Tuning a nanobody against an Agrobacterium DUF3617 protein

A loop tyrosine stands out on the surface of our target, a DUF3617 family protein from Agrobacterium. It belongs to a site that mixes acidic side chains with nonpolar ones on beta strands. All structures and binding outcomes here come from computation, not from measurement.

Target sequence: MGYLKTTVAVAAFSLVFVGTFASANEDSILGTWRGKYAESCKAVEDVTTEHFIKIGKNKTIGYEGECDVIRQTKKQGVHELQILCEAEGETVRDTLKIKVFSRDQISINGETYDRCK

Starting nanobody: EVQLVESGGGLVEAGGSLRLSCVASGLTLSTYSLAWFRQVPGQEREFVSHISGKGGSTYYADSVKGRFTISRDNAKNAMYLQMNELKPDDTAVYYCAAGSSYFPLLTPRSDNIFWGQGTQVTVSS

Modelled complex:
């Protein structure tokens, strides 16, 4: 006659694994991106082309200098970055409208950019 | 207050040349990215050529590369487009544009860009 041990439970509702791929990468626009007139990512790395942008959480870096990201919103899959750039003692505001096509391809203001690694 | 004024358009036979000018007032062009766009009625504005602000790099649409030359003269606050070997397909209204030097001005957009009123170029066959 065997004993039944009631192994309870286990925390079967161990708290609802909110298993979230949400941690995944809401930052899909971050990185170094080359435009179509940049011959290669090597040219971007060596700054022998002007047609690139590096997008960080708080700044963007391009050939002409860097800008602060002062606001970021996302609406219907389009990221909208408001940037503040300083050049030669002047402050310029601009807006980047970014659509993500894949991990390695975005558009910025209607122009396609490819990710550099 | 800001005005960009194109001139130099007109009627020319195929194979001929024209030089377009864009002169600015209320704006100092030397720190801007500058571009030429063109538009055929019923179509979107099409990129023609760009010259960057500080670097002076130039870019051309494939359809005009080798025939058109963009330049600027900061002392005259002006931009130019030398158009050689003109073809009937080059017939359009040509617009100059000035935008932030942060990005090359390669696509038309309505915000943060100053536009001229346009000059007609007509190339007869």

Residues are numbered sequentially along each chain, not by an antibody scheme. Every substitution is in the binder, and each mutant is compared with the parent sequence, the best design up to that point.

Mutant 1. In CDR2, G55 grazes target E50, Y63 and E64, and G56 grazes E50. Does G55R/G56A impair binding? Prediction: No; binding is left about intact. The arginine rests against target Y63 to no clear benefit, and the alanine finds no lasting partner. Neither is kept.

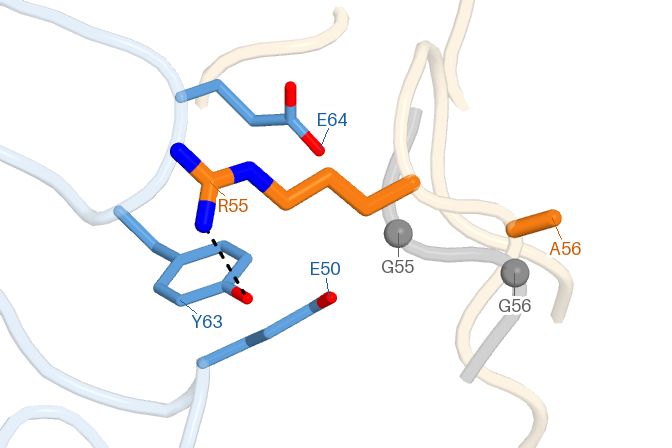
G55R/G56A with target E50, Y63 and E64, showing old side chains in gray, new ones in orange and target residues in blue. Here and below, any dashes link polar atoms that lie close in one sampled model; the text goes by what most predictions agree on, which may be fewer bonds.

Mutant 2. In CDR3, S101 lies against target E64, and L106 against target Y37, H51 and E111. What would you expect from S101A/L106G? Prediction: Expect weaker binding. No reliable binding mode emerges. Losing the leucine side chain is a plausible cause, though the two substitutions cannot be separated.

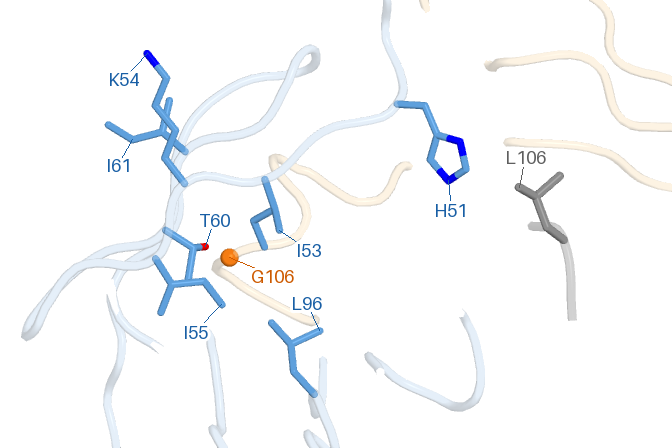
L106G, laid onto the parent's pose, with target H51, I53 and L96.

Mutant 3. CDR3's S100 brushes target V92 and D94, F103 meets target I53 and L96, and L106 covers target Y37, H51 and E111. Is S100D/F103M/L106Q tolerated without loss of affinity? Prediction: No, affinity drops. The binder's placement becomes uncertain. Disturbed hydrophobic packing, or a new acid near target D94, could be responsible.

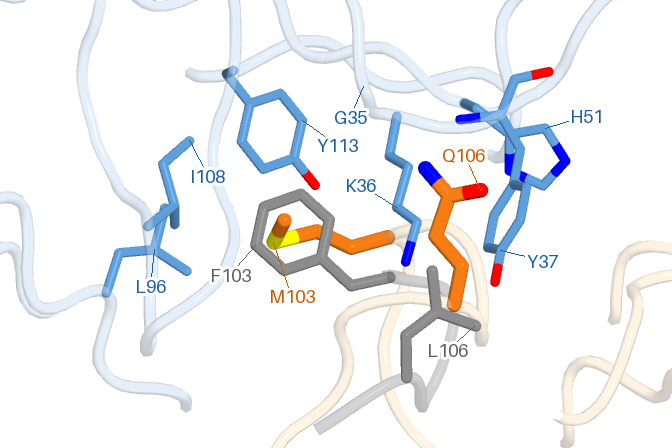
F103M/L106Q with target Y37, H51 and L96.

Mutant 4. G53 in CDR2 just reaches target E64, while L106 sits against target Y37, H51 and E111. Does G53S/L106P impair binding? Prediction: Yes, binding is impaired. There is no dependable complex to inspect, but proline may both shorten the side chain's reach and distort CDR3.

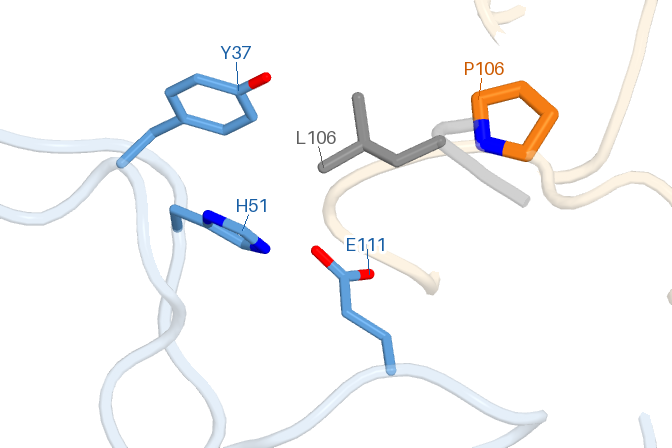
L106P, laid onto the parent's pose, with target Y37, H51 and E111.

Mutant 5. T31 in CDR1 skims target E88, and P104 in CDR3 leans on target H51. What would you expect from T31V/P104S? Prediction: Weaker binding is likely. The mutant has no well-defined position on the target. Giving up proline's rigid ring may loosen CDR3, although the valine could also contribute.

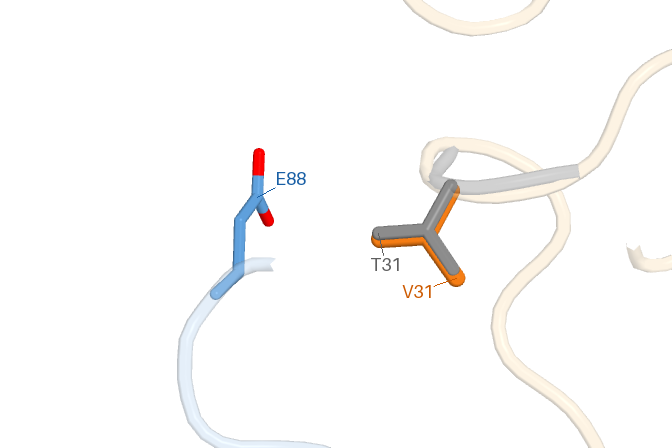
T31V, laid onto the parent's pose, with target E88.

Mutant 6. In CDR3, S100 brushes target V92 and D94, R109 forms a salt bridge with D94 and contacts target N109, and D111 has no steady partner. Is S100N/R109E/D111S tolerated without loss of affinity? Prediction: Yes, and affinity even improves greatly. N100 and S111 both hydrogen bond to target D94, replacing the salt bridge and a bond from binder N112. S111 also bonds to the target backbone at T95, and E109 does so at G110. Elsewhere, binder D62 pairs with target K36. Neutral donors probably suit the target's aspartate, though no single substitution can take the credit. This becomes the parent sequence.

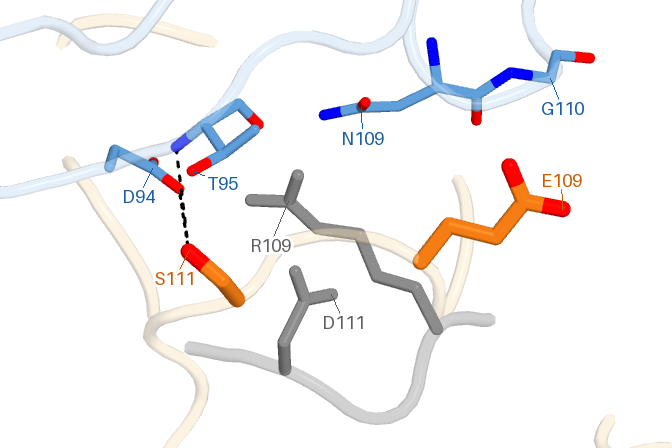
R109E/D111S with target D94, T95, N109 and G110.

Mutant 7. In CDR2, S52 hydrogen bonds to target E50, while Y59 lies against target Y37 and H51 and bonds to the H51 backbone. Does S52N/Y59L impair binding? Prediction: Yes, severely. N52 keeps the bond to E50 and adds contact with target Y63, but L59 retains only Y37. The binder's salt bridge to target K36 also disappears. Losing the tyrosine's ring and hydroxyl seems the likelier cause.

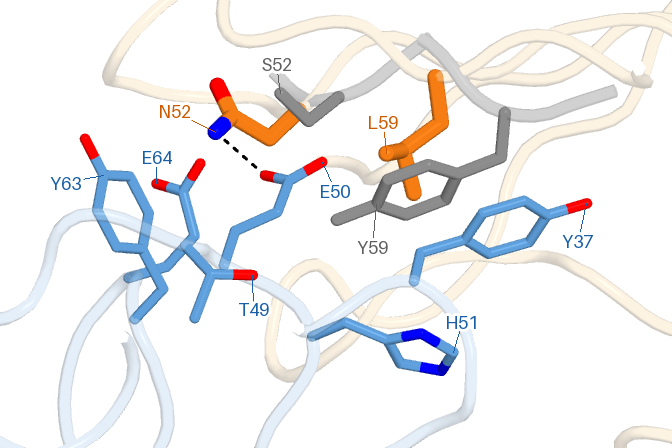
S52N/Y59L with target Y37, E50, H51 and Y63.

Mutant 8. CDR3's Y102 spans target E64, G65, C67, C85 and E86, bonding to the E86 backbone. L106 covers target Y37, H51 and E111, and T107 bonds to the backbone of target N109. What would you expect from Y102I/L106I/T107N? Prediction: Expect much weaker binding. No trustworthy arrangement is found, so the contacts cannot say which substitution matters most.

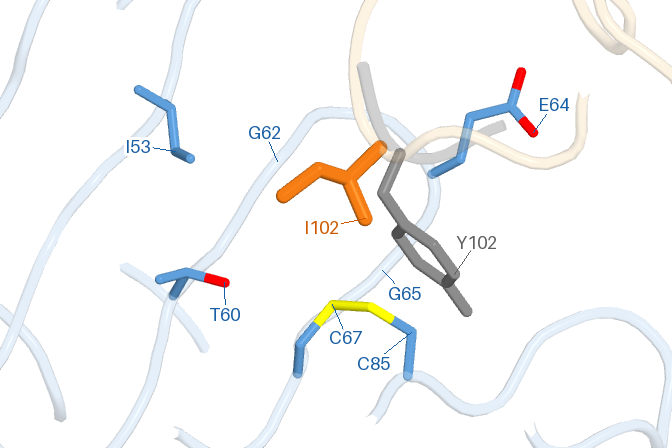
Y102I with target G65, C67 and C85.

Mutant 9. Y102 lies across target C67 and C85, and L106 against target Y37, H51 and E111. Is Y102F/L106F tolerated without loss of affinity? Prediction: No, affinity falls. F102 keeps its neighbours but cannot hydrogen bond to target E86. F106 loses target E111, and binder Y60 loses its backbone bond to target Y37. The bulkier ring at 106 may fit less well.

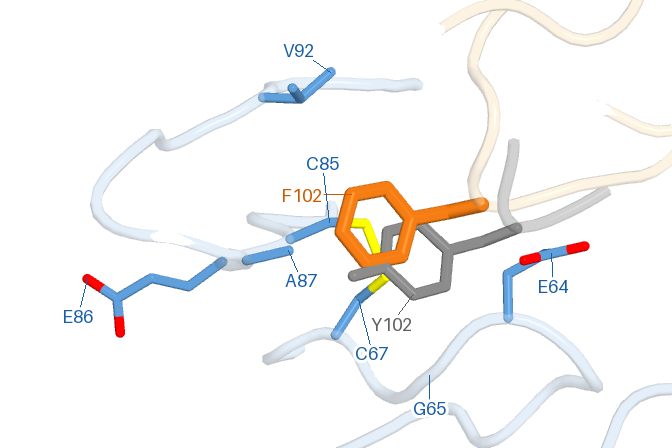
Y102F with target C67, C85, E86 and A87.

Mutant 10. Y59 engages target Y37 and H51. In CDR3, P104 now only grazes target E50 and H51, and N112 skims target V92, R93 and D94. Does Y59D/P104L/N112Y impair binding? Prediction: Yes, badly. The complex is too uncertain to read. One possible cause is trading a well-packed tyrosine for a negative charge near target E50.

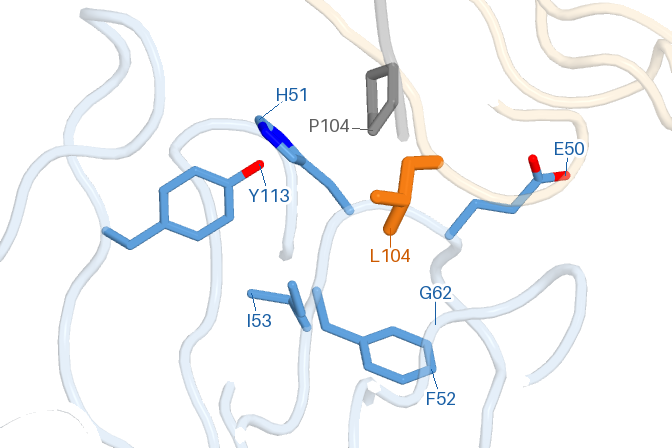
P104L, laid onto the parent's pose, with target E50, H51 and I53.

Mutant 11. L106 nestles against target Y37, H51 and E111. What would you expect from L106R alone? Prediction: Much weaker binding, probably. Although arginine could in principle pair with the glutamate, no convincing complex results. This single substitution suggests that the spot needs leucine's shape and nonpolar surface more than a complementary charge.

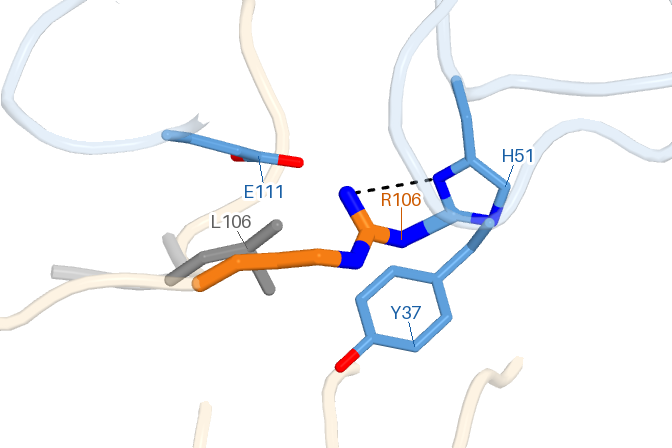
L106R with target Y37, H51 and E111.

Mutant 12. Y102 covers target E64, G65, C67, C85 and E86, with a hydrogen bond to the E86 backbone. Is Y102V tolerated without loss of affinity? Prediction: Yes, and affinity even improves. Valine keeps target G65, C67 and C85. Binder G55 gains a backbone bond to target E64 and N100 reaches target C85, although contacts with target K36 and L96 go. A compact side chain may let the loops seat more closely. This becomes the parent sequence.

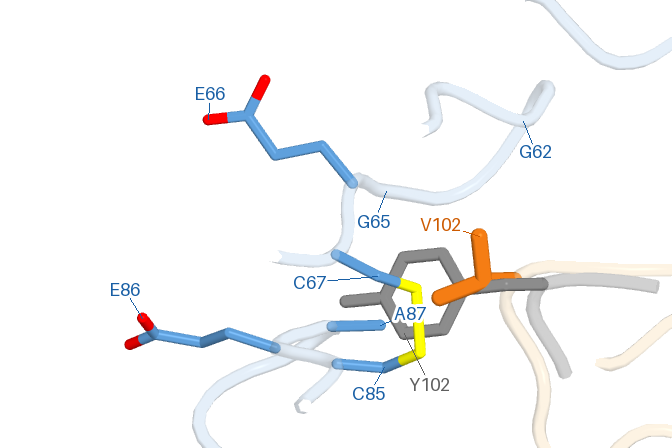
Y102V with target G65, C67, C85 and E86.

Mutant 13. Y32 in CDR1 makes only glancing contact with target E90. Does Y32K impair binding? Prediction: No; binding stays about the same. The lysine forms a salt bridge with E90, perhaps offset by the cost of pulling both charges away from water. The substitution is not kept.

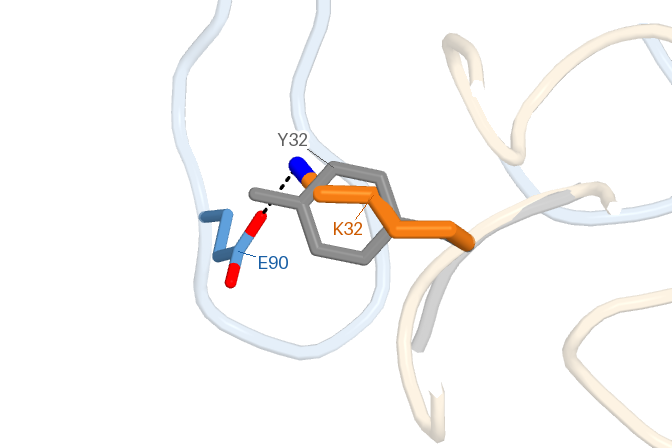
Y32K with target E90.

Mutant 14. G53 in CDR2 bonds through its backbone to target E64, and S101 in CDR3 lightly touches target E64 and A87. What would you expect from G53S/S101P? Prediction: Expect stronger binding. S53 adds a side-chain hydrogen bond to E64, and P101 settles against target C85, A87 and V92. Binder H50 takes over from S52 in bonding to target E50. The added bond, the packing and a stiffer loop could each help. Both substitutions join the parent sequence.

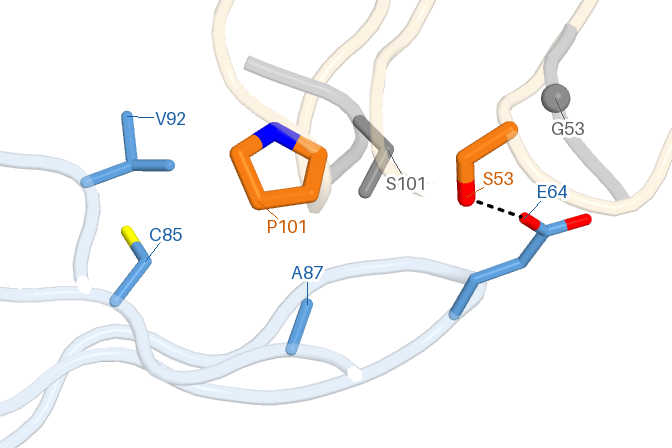
G53S/S101P with target E64, C85, A87 and V92.

Mutant 15. S53 holds target E64 through backbone and side chain, while L106 still meets target Y37, H51 and E111. Is S53F/L106G tolerated without loss of affinity? Prediction: No, affinity falls sharply. The binder shifts: F53 lies against target A87 and E88, G106 scarcely reaches E111, and Y59 loses bonds to target T49 and E50. Giving up a polar anchor and a hydrophobic one together probably explains the drop.

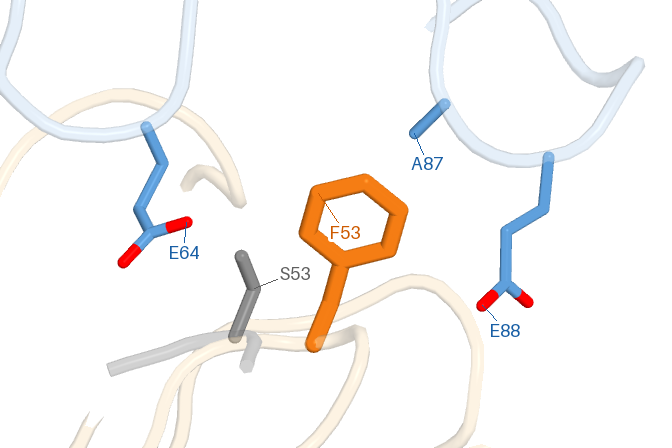
S53F with target E64, A87 and E88.

Mutant 16. Y32 now hydrogen bonds to target E90 and contacts target V92, while P104 rests on target E50 and H51. Does Y32L/P104V impair binding? Prediction: Yes, binding is impaired. L32 has no stable contact, V104 keeps only H51, and binder H50 releases target E50, though S52 regains it. Either substitution could account for the loss.

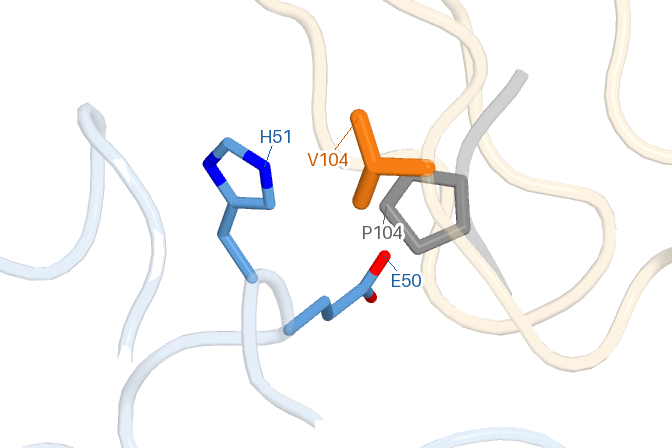
P104V with target E50 and H51.

Mutant 17. P101 fits against target C85, A87 and V92. What would you expect from P101F? Prediction: Expect far weaker binding. The binder can no longer be placed reliably. Phenylalanine may be too large for this patch, and it lacks proline's restraint on the backbone.

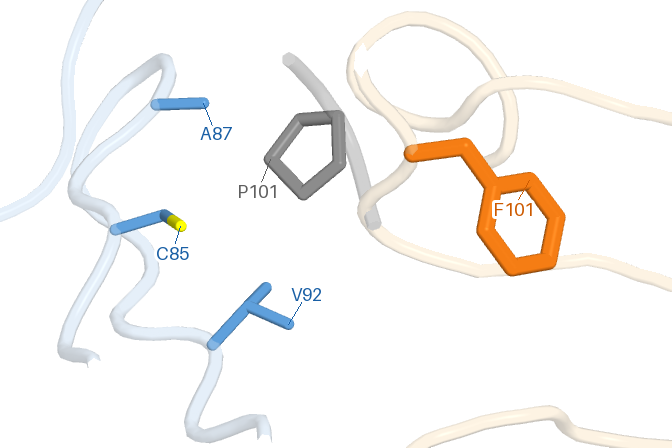
P101F, laid onto the parent's pose, with target C85, A87 and V92.

The best design is mutant 14, which carries G53S/S100N/S101P/Y102V/R109E/D111S. It is predicted to bind far better than the starting nanobody, with a confidently modelled interface.

Final sequence: EVQLVESGGGLVEAGGSLRLSCVASGLTLSTYSLAWFRQVPGQEREFVSHISSKGGSTYYADSVKGRFTISRDNAKNAMYLQMNELKPDDTAVYYCAAGNPVFPLLTPESSNIFWGQGTQVTVSS

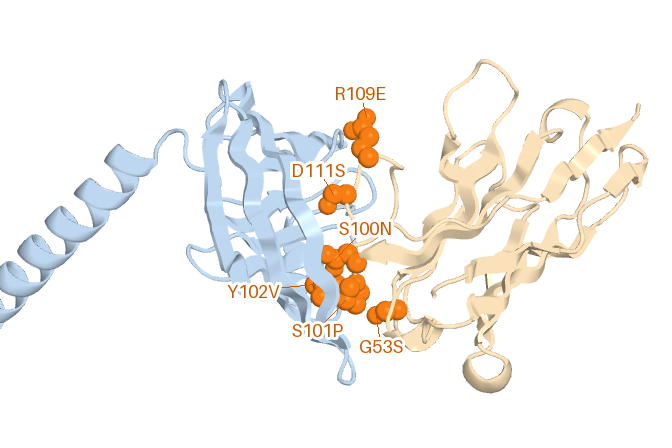
The final complex, with the target in pale blue, the binder in pale orange and side chains that differ from the start as orange spheres.

What does this target want from a binder? The predictions favor a closely fitted, nonpolar CDR3. Binder P101 and V102 supply compact side chains around target C67, C85 and V92, F103 meets target I53, P104 meets target H51, and L106 sits against target Y37, H51 and E111. From CDR2, Y59 offers that last patch both a ring and a hydroxyl.

Around this core, the predictions favor neutral hydrogen bond donors facing the target's acids: binder N100 and S111 for D94, S53 for E64, and Y32 for E90. Most of this evidence comes from combined substitutions. Adding positive charge at binder position 32 or 55 brings no clear predicted gain. The clearest things to avoid are a bulky ring at 101 and arginine at 106, and every mutant that replaces Y59, P104 or L106 is predicted to bind more weakly.